Student: The target is a lipocalin-like domain-containing protein from Bacteroidota: MKKFLLTALIVFASTAGYAQKIDVDKDSGLITVDGRSYAKLIKENAPGQLGINKNFTITNLAGDELLYFVFTQEPERNRMGYETGKILTYYTLNFINSGGTGRRNGTMRAGGAAKLVAKNKLIVDGQIDPAAEKKFLLKYRNR

The starting minibinder is: SREEEELFEEFLRRLARHFRRAYEEFRRSGGADDEKIEDPFYNLLSKLIFEYNRFLRELERARRR

Co-folded model of the target and the binder:
């Protein structure tokens, strides 16, 4: 009985350890992953959005800017150039040092931006990991 | 003016279209889901604001003529 319970606790703890806790401090913008400082997030009002949607800047802990999230909208147009009536709404992602660009559809809040960066392991030792960026941009292509 | 009234009517039609599409998307997804960080309300609001800003630009252009 005690051996089975201990084994179950170890398995449970192991699986819980793989479920990341990603948090953004509301005041400082500090991104933590499982309680450890990972990066920082700066948010600013997106132009013309009445404070509803934000642009985000991701920095390392030293404050070096690494990645921009730019709120972007445009009318959808068909191949003949006519508006379909839909508004394409997405974030343009700009990797500052490489010049790489990505796109993530829909709206996003600070917590979502932090999760996107942390879950894709984009930052290693205070810099964008080139391999992680390449993999990320294949998934979030800017078209 | 007549032109300004037509611009406002087109603005209202665009808003109605966005509301209808948002409702259809909500129905298709089975309702709001906390696991989805995307807030369909913020998504809809962003489109309404886009149309309002477009309307204001069109209105300004019409008044300069």
């Amino acid at each position: 009985m005690k051996k089975f319970l201990l084994t179950a606790l170890i398995v449970f703890a192991s699986t819980a350890g793989y479920a990341q806790k990603i948090d953004v401090d509301k005041d400082s913008g500090l991104i933590t992953v499982d309680g450890r400082s990972y990066a920082k997030l700066i948010k600013e009002n997106a132009p013309g959005q009445l404070g509803i949607n934000k642009n985000f800047t991701i920095t390392n802990l030293a404050g070096d800017e690494l990645l921009y999230f730019v709120f972007t909208q445009e009318p959808e147009r068909n191949r003949m150039g006519y508006e379909t009536g839909k508004i394409l709404t997405y974030y343009t992602l700009n990797f500052i040092n490489s010049g790489g660009t990505g796109r993530r559809n829909g709206t996003m809040r600070a917590g979502g931006a932090a999760k996107l960066v942390a879950k894709n392991k984009l930052i290693v030792d205070g810099q964008i990991d080139p391999a992680a960026e390449k993999k990320f941009l294949l998934k979030y292509r800017n078209r | 003016s007549r032109e300004e009234e037509e611009l406002f009517e087109e603005f209202l039609r665009r808003l109605a279209r966005h509301f209808r599409r948002a409702y259809e998307e909500f129905r298709r997804s089975g309702g709001a889901d906390d696991e989805k960080i995307e807030d369909p309300f913020y998504n809809l609001l962003s489109k309404l604001i886009f149309e309002y800003n477009r309307f204001l630009r069109e209105l300004e252009r019409a008044r300069r003529r």

All structures and outcomes here are computed, not measured in experiments.

Does the variant with N to L at position 43 hold on to the target more tightly?

Tutor: Seemingly yes, in the prediction. On the binder's second helix, N43 rests against the target's T107, and leucine reaches T89 as well. Threonines carry methyl groups, which probably suit a nonpolar neighbor. This candidate becomes the baseline.

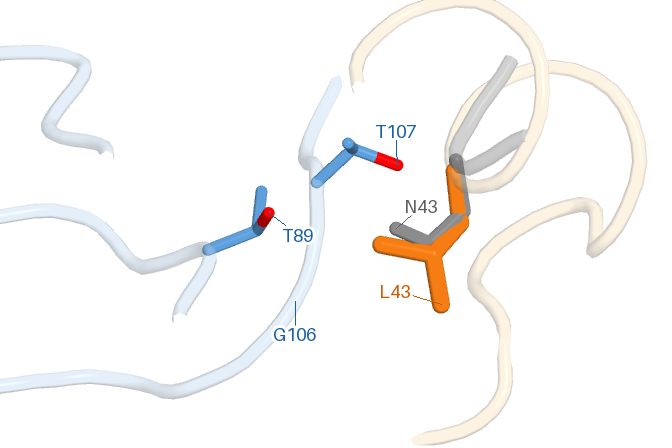
N to L at position 43 near target T89 and T107, with the old side chain gray, the new one orange and target residues blue. In every panel, a dashed line is a polar contact in that particular model; only those that persist from model to model count as bonds in the text.

Student: How's binding affected by L to M at position 43 with F to M at position 50?

Tutor: Very negatively, by prediction, with no reliable bound arrangement. L43 normally meets target T89 and T107, while F50 lies against Q73, P75 and I87. Flexible methionine may replace that flat ring poorly, but either swap could be responsible.

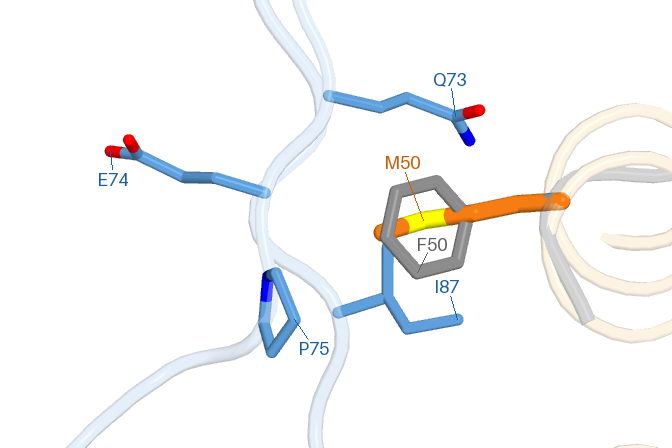
F to M at position 50, with target Q73, E74, P75 and I87.

Student: Were the binder to carry K to P at position 47 and I to T at position 49, how would it fare?

Tutor: Likely worse than the baseline. Proline only grazes target I87, where lysine packed, and may distort the helix. Threonine hydrogen-bonds to target Q49 but gives up isoleucine's contact with L50 and I52. Binder L43 also loses its packing, and a new salt bridge from binder D39 to target R109 doesn't rescue the candidate.

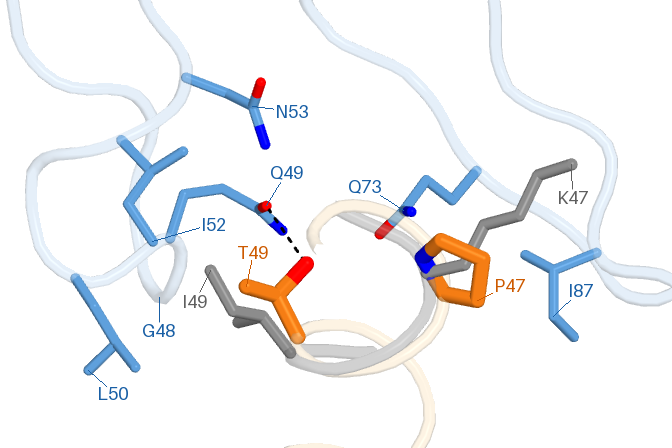
K to P at position 47 and I to T at position 49, with target Q49, L50, I52 and I87.

Student: Does E to L at position 51 tighten the hold?

Tutor: Seemingly not; the predicted grip loosens. Leucine settles against target I87, which glutamate hardly reaches. However, binder S46 trades its side-chain hydrogen bond from target Q73 to target N53, and binder I49 leaves L50. Those shifts may offset the local gain.

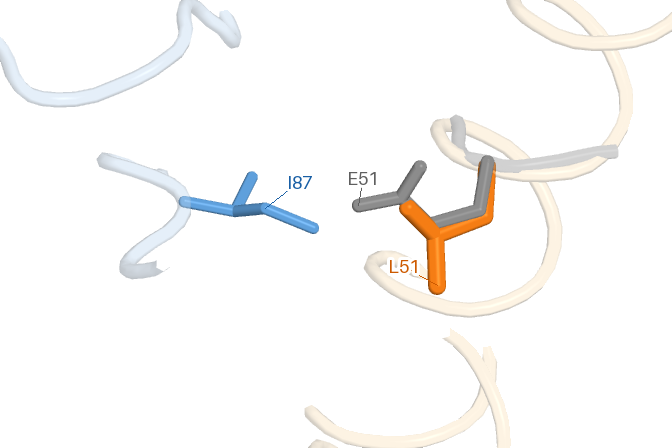
E to L at position 51, beside target I87.

Student: How's binding affected by S to T at position 46 with N to H at position 53?

Tutor: Negatively, as modelled. Threonine keeps serine's hydrogen bonds to target Q73 and adds packing on F71. Histidine keeps asparagine's bond to the backbone of target G48 and leans on that residue too. These contacts don't explain the decline.

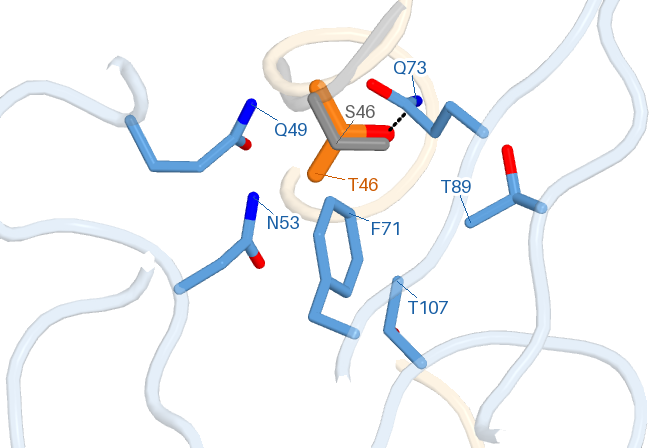
S to T at position 46, with target F71 and Q73.

Student: How would the binder fare with E to N at position 35 and F to M at position 50?

Tutor: Likely far worse than the baseline, with no trustworthy placement on the target. In the baseline, E35 hydrogen-bonds to target Y140 and, through backbone, to R104. Methionine at 50 appears in both collapses, casting suspicion on the loss of the ring, though neither candidate isolates it.

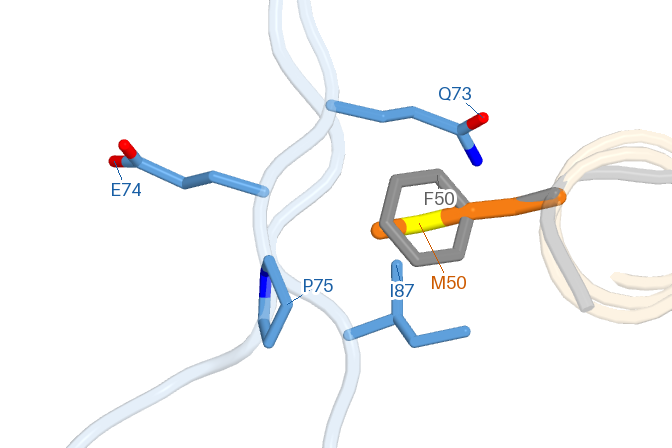
F to M at position 50, near target Q73, P75 and I87.

Student: Does the variant with R to F at position 21 and S to E at position 46 grip more tightly?

Tutor: Seemingly not; its predicted grip loosens sharply, and no dependable complex emerges. R21, on the first helix, hydrogen-bonds to the backbone of target T84 and G85, which phenylalanine's ring cannot do. Glutamate puts length and charge where little serine meets target Q73. Either could matter.

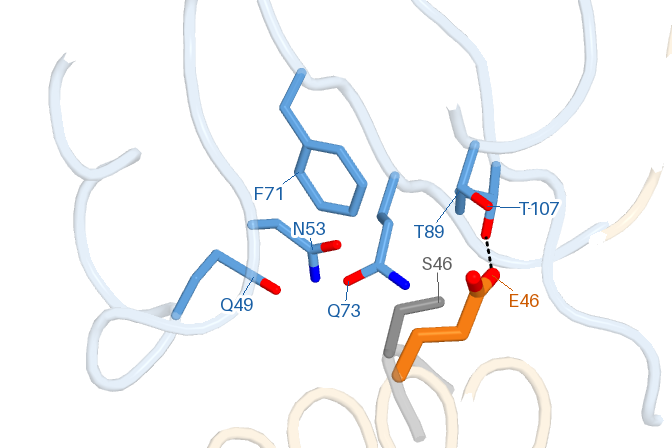
S to E at position 46, with target N53, F71 and Q73.

Student: How's binding affected by S to Q at position 46 with E to L at position 51?

Tutor: Very negatively, in the model, which cannot place the binder with confidence. Leucine at 51 alone causes a milder decline, so glutamine probably adds damage. Together with the glutamate candidate, this suggests little room for a long side chain beside target Q73.

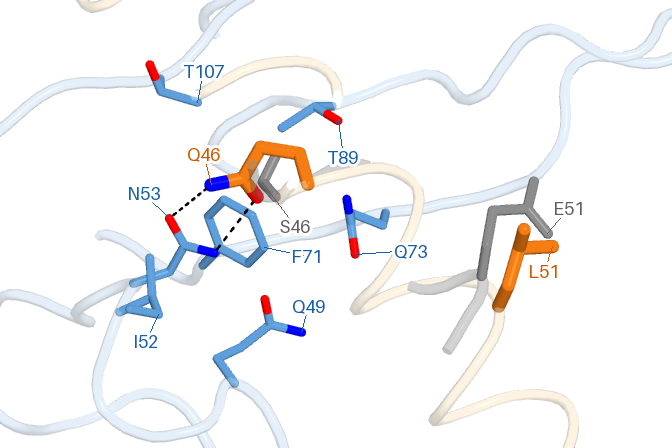
S to Q at position 46 and E to L at position 51, with target F71, Q73 and T89.

Student: Were the binder to carry R to W at position 21 and Y to W at position 42, how would it do?

Tutor: Likely better than the baseline. W21 forgoes arginine's hydrogen bonds and lies against target G85 and K86. W42 keeps tyrosine's packing on target I52 and R109, adds T107, and hydrogen-bonds to target N53. Binder S46 switches its side-chain bond from Q73 to that same asparagine. Broader rings plausibly cover these loops better, though the credit can't be divided. Both swaps join the baseline.

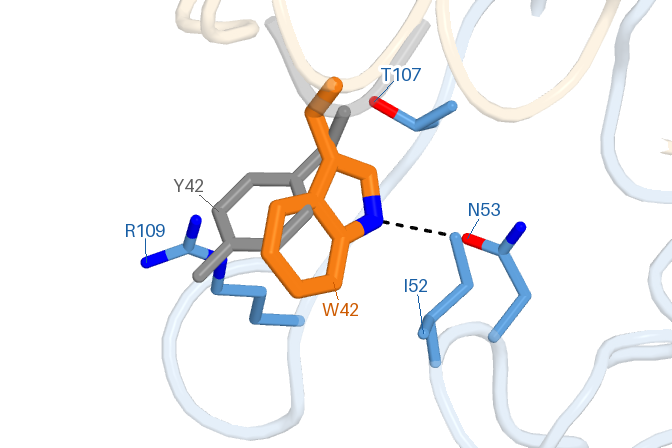
Y to W at position 42, with target I52, N53, T107 and R109.

Student: Does E to I at both positions 35 and 51 give a tighter hold?

Tutor: Seemingly not; the computed grip loosens. Position 35 now has no lasting target contact with either residue. I51 packs against target I87, which glutamate only brushes. As with leucine there, extra nonpolar contact brings no overall gain, and the contacts leave the cause unclear.

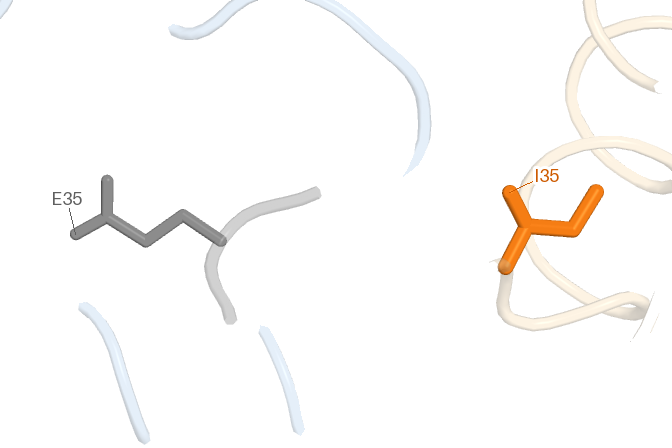
E to I at position 35, with the old binder overlaid on the new pose and no target residue near enough to draw.

Student: How's binding affected by H to N at position 18 with K to Q at position 47?

Tutor: Negatively, according to the prediction. Position 18 only skims the target around G85 and I87 either way. Glutamine keeps lysine's packing on I87 and adds a hydrogen bond to its backbone. Binder E38 loses contact with target G106, but nothing clearly accounts for the decline.

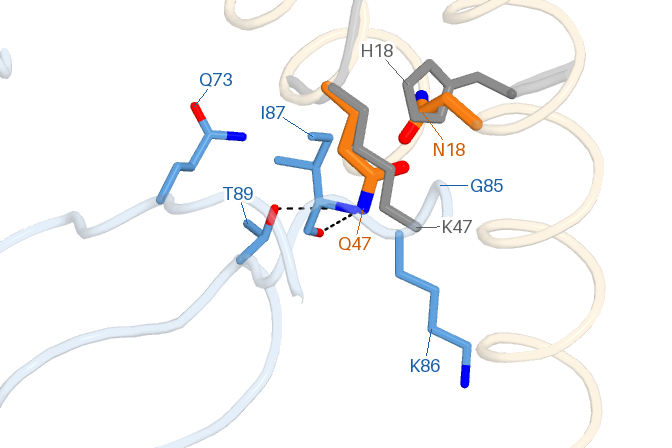
H to N at position 18 and K to Q at position 47, with target G85, K86 and I87.

Student: How would the binder fare with W to R at position 21 and F to L at position 26?

Tutor: Likely worse than the baseline. Arginine regains its bonds to the backbone of target T84 and G85 but lacks tryptophan's packing on K86. That hints at a preference for tryptophan. Still, position 26, with no stable target contact before or after, could matter through the binder's own fold.

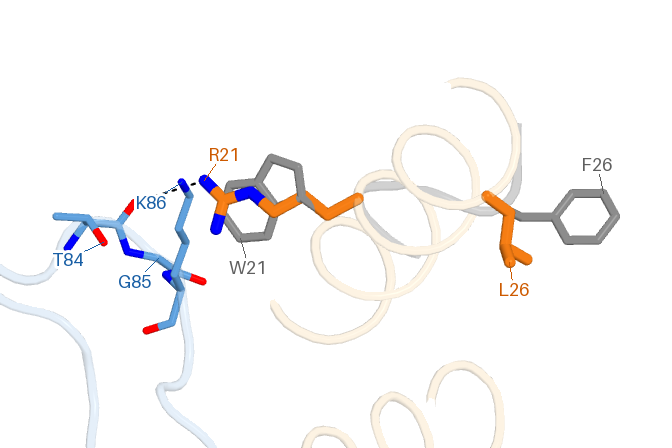
W to R at position 21 and F to L at position 26, with target T84, G85 and K86.

Student: Does the variant with P to S at position 40 and K to T at position 47 hold on more tightly?

Tutor: Seemingly yes, as computed. Neither residue at 40 steadily touches the target, and threonine packs on target I87 as lysine does. Binder W42 even loses its bond to target N53, so the contacts don't explain the gain. Removing proline might relax the second helix, or compact threonine might suit I87. Both swaps are carried forward.

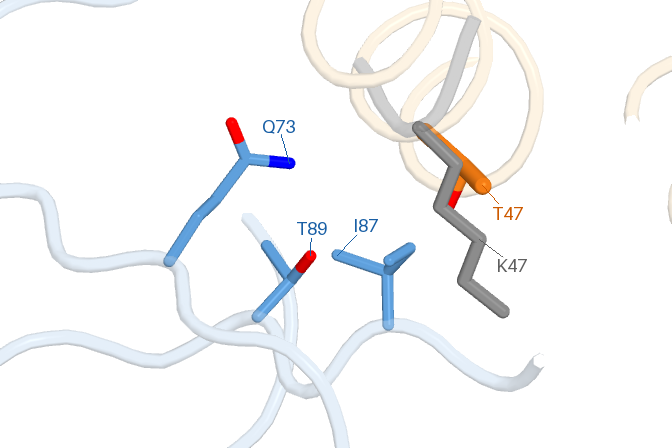
K to T at position 47, with target Q73, I87 and T89.

Student: How's binding affected by F to L at position 50?

Tutor: Very negatively, by prediction; no convincing complex forms. In the baseline, F50 spans target Q73, E74, P75 and I87. Leucine is also hydrophobic, but smaller and not flat. This lone swap, consistent with both methionine candidates, suggests the patch needs an aromatic ring.

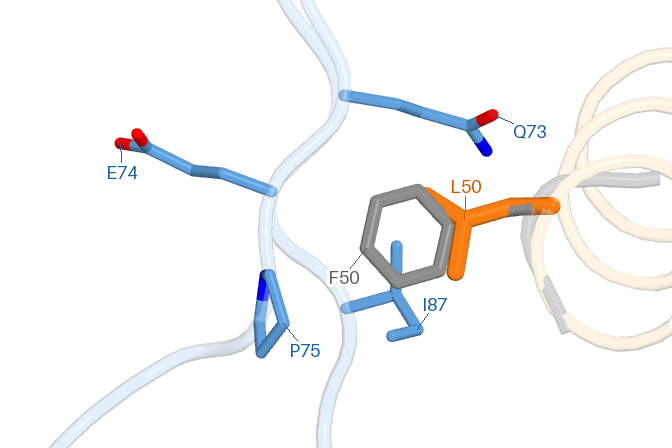
F to L at position 50, with target Q73, E74, P75 and I87.

Student: Were the binder to carry D to N at position 39 and L to R at position 43, how would it compare?

Tutor: Likely worse than the baseline. Position 39 scarcely reaches target T107 with either residue. Arginine loses leucine's packing on target T89 and merely grazes T107. That fits a nonpolar preference at 43, although removing the charge at 39 may contribute.

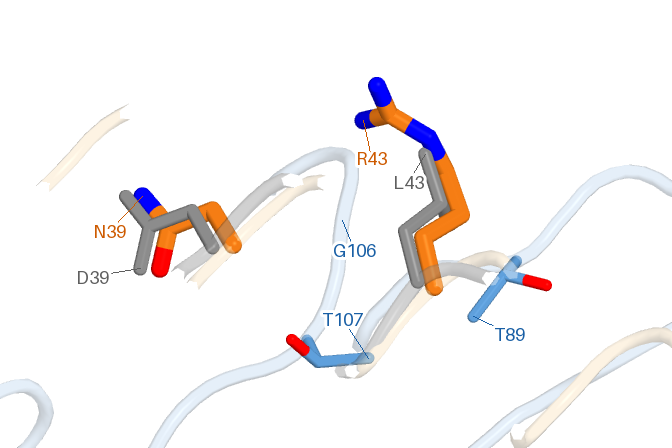
D to N at position 39 and L to R at position 43, with target T89, G106 and T107.

Student: Does F to Y at position 50 tighten the grip?

Tutor: Seemingly not; its predicted grip stays similar. Tyrosine still covers target Q73, P75 and I87, though not E74. The ring appears to be what counts, with no evident benefit from the hydroxyl. The baseline keeps phenylalanine.

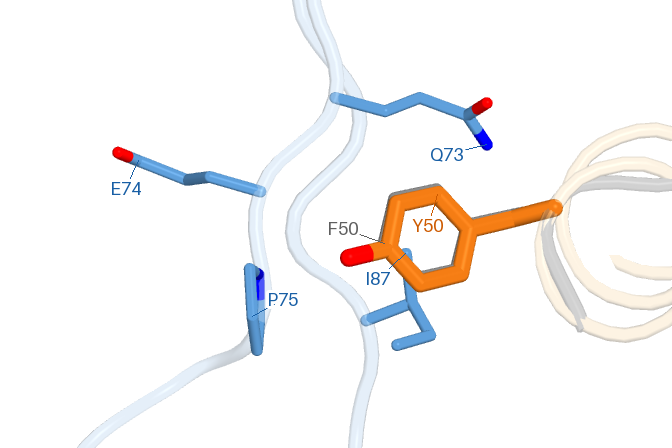
F to Y at position 50, with target Q73, E74, P75 and I87.

Student: Which design is best overall?

Tutor: The one carrying W21, S40, W42, L43 and T47, predicted to bind far better than the start: SREEEELFEEFLRRLARHFRWAYEEFRRSGGADDEKIEDSFWLLLSTLIFEYNRFLRELERARRR

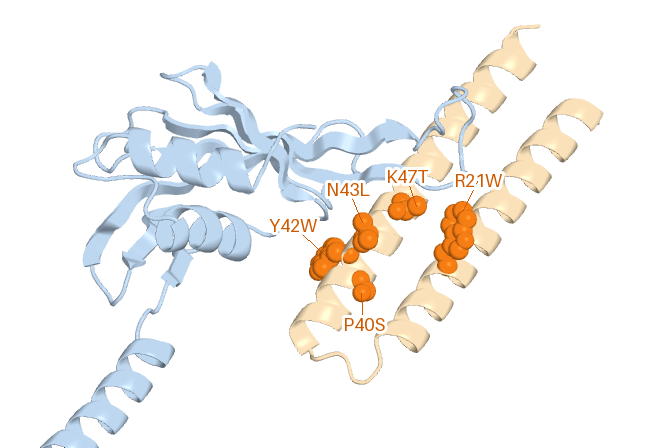
The final complex, with the target pale blue, the binder pale orange and side chains that differ from the start as orange spheres.

Student: What does this target want from a binder?

Tutor: The predictions favor an interface carried mostly by the second helix. They call for an aromatic ring at binder position 50 against target Q73, P75 and I87, leucine at 43 against T89, and small serine at 46 hydrogen-bonding near Q73 and N53. Nonpolar L45 and I49 cover target I52, while binder N53 bonds to the G48 backbone and binder R54 pairs with E83.

Two sets of swaps are favored only as pairs: tryptophans at 21 and 42, covering the target's G85 and K86 and its I52, T107 and R109, respectively; and serine at 40 with threonine at 47, beside I87.

The predictions argue against losing the ring at 50 or putting leucine at 51. Less certainly, since other swaps accompany them, they discourage long side chains at 46, arginine at 43, proline at 47 and isoleucine at 51.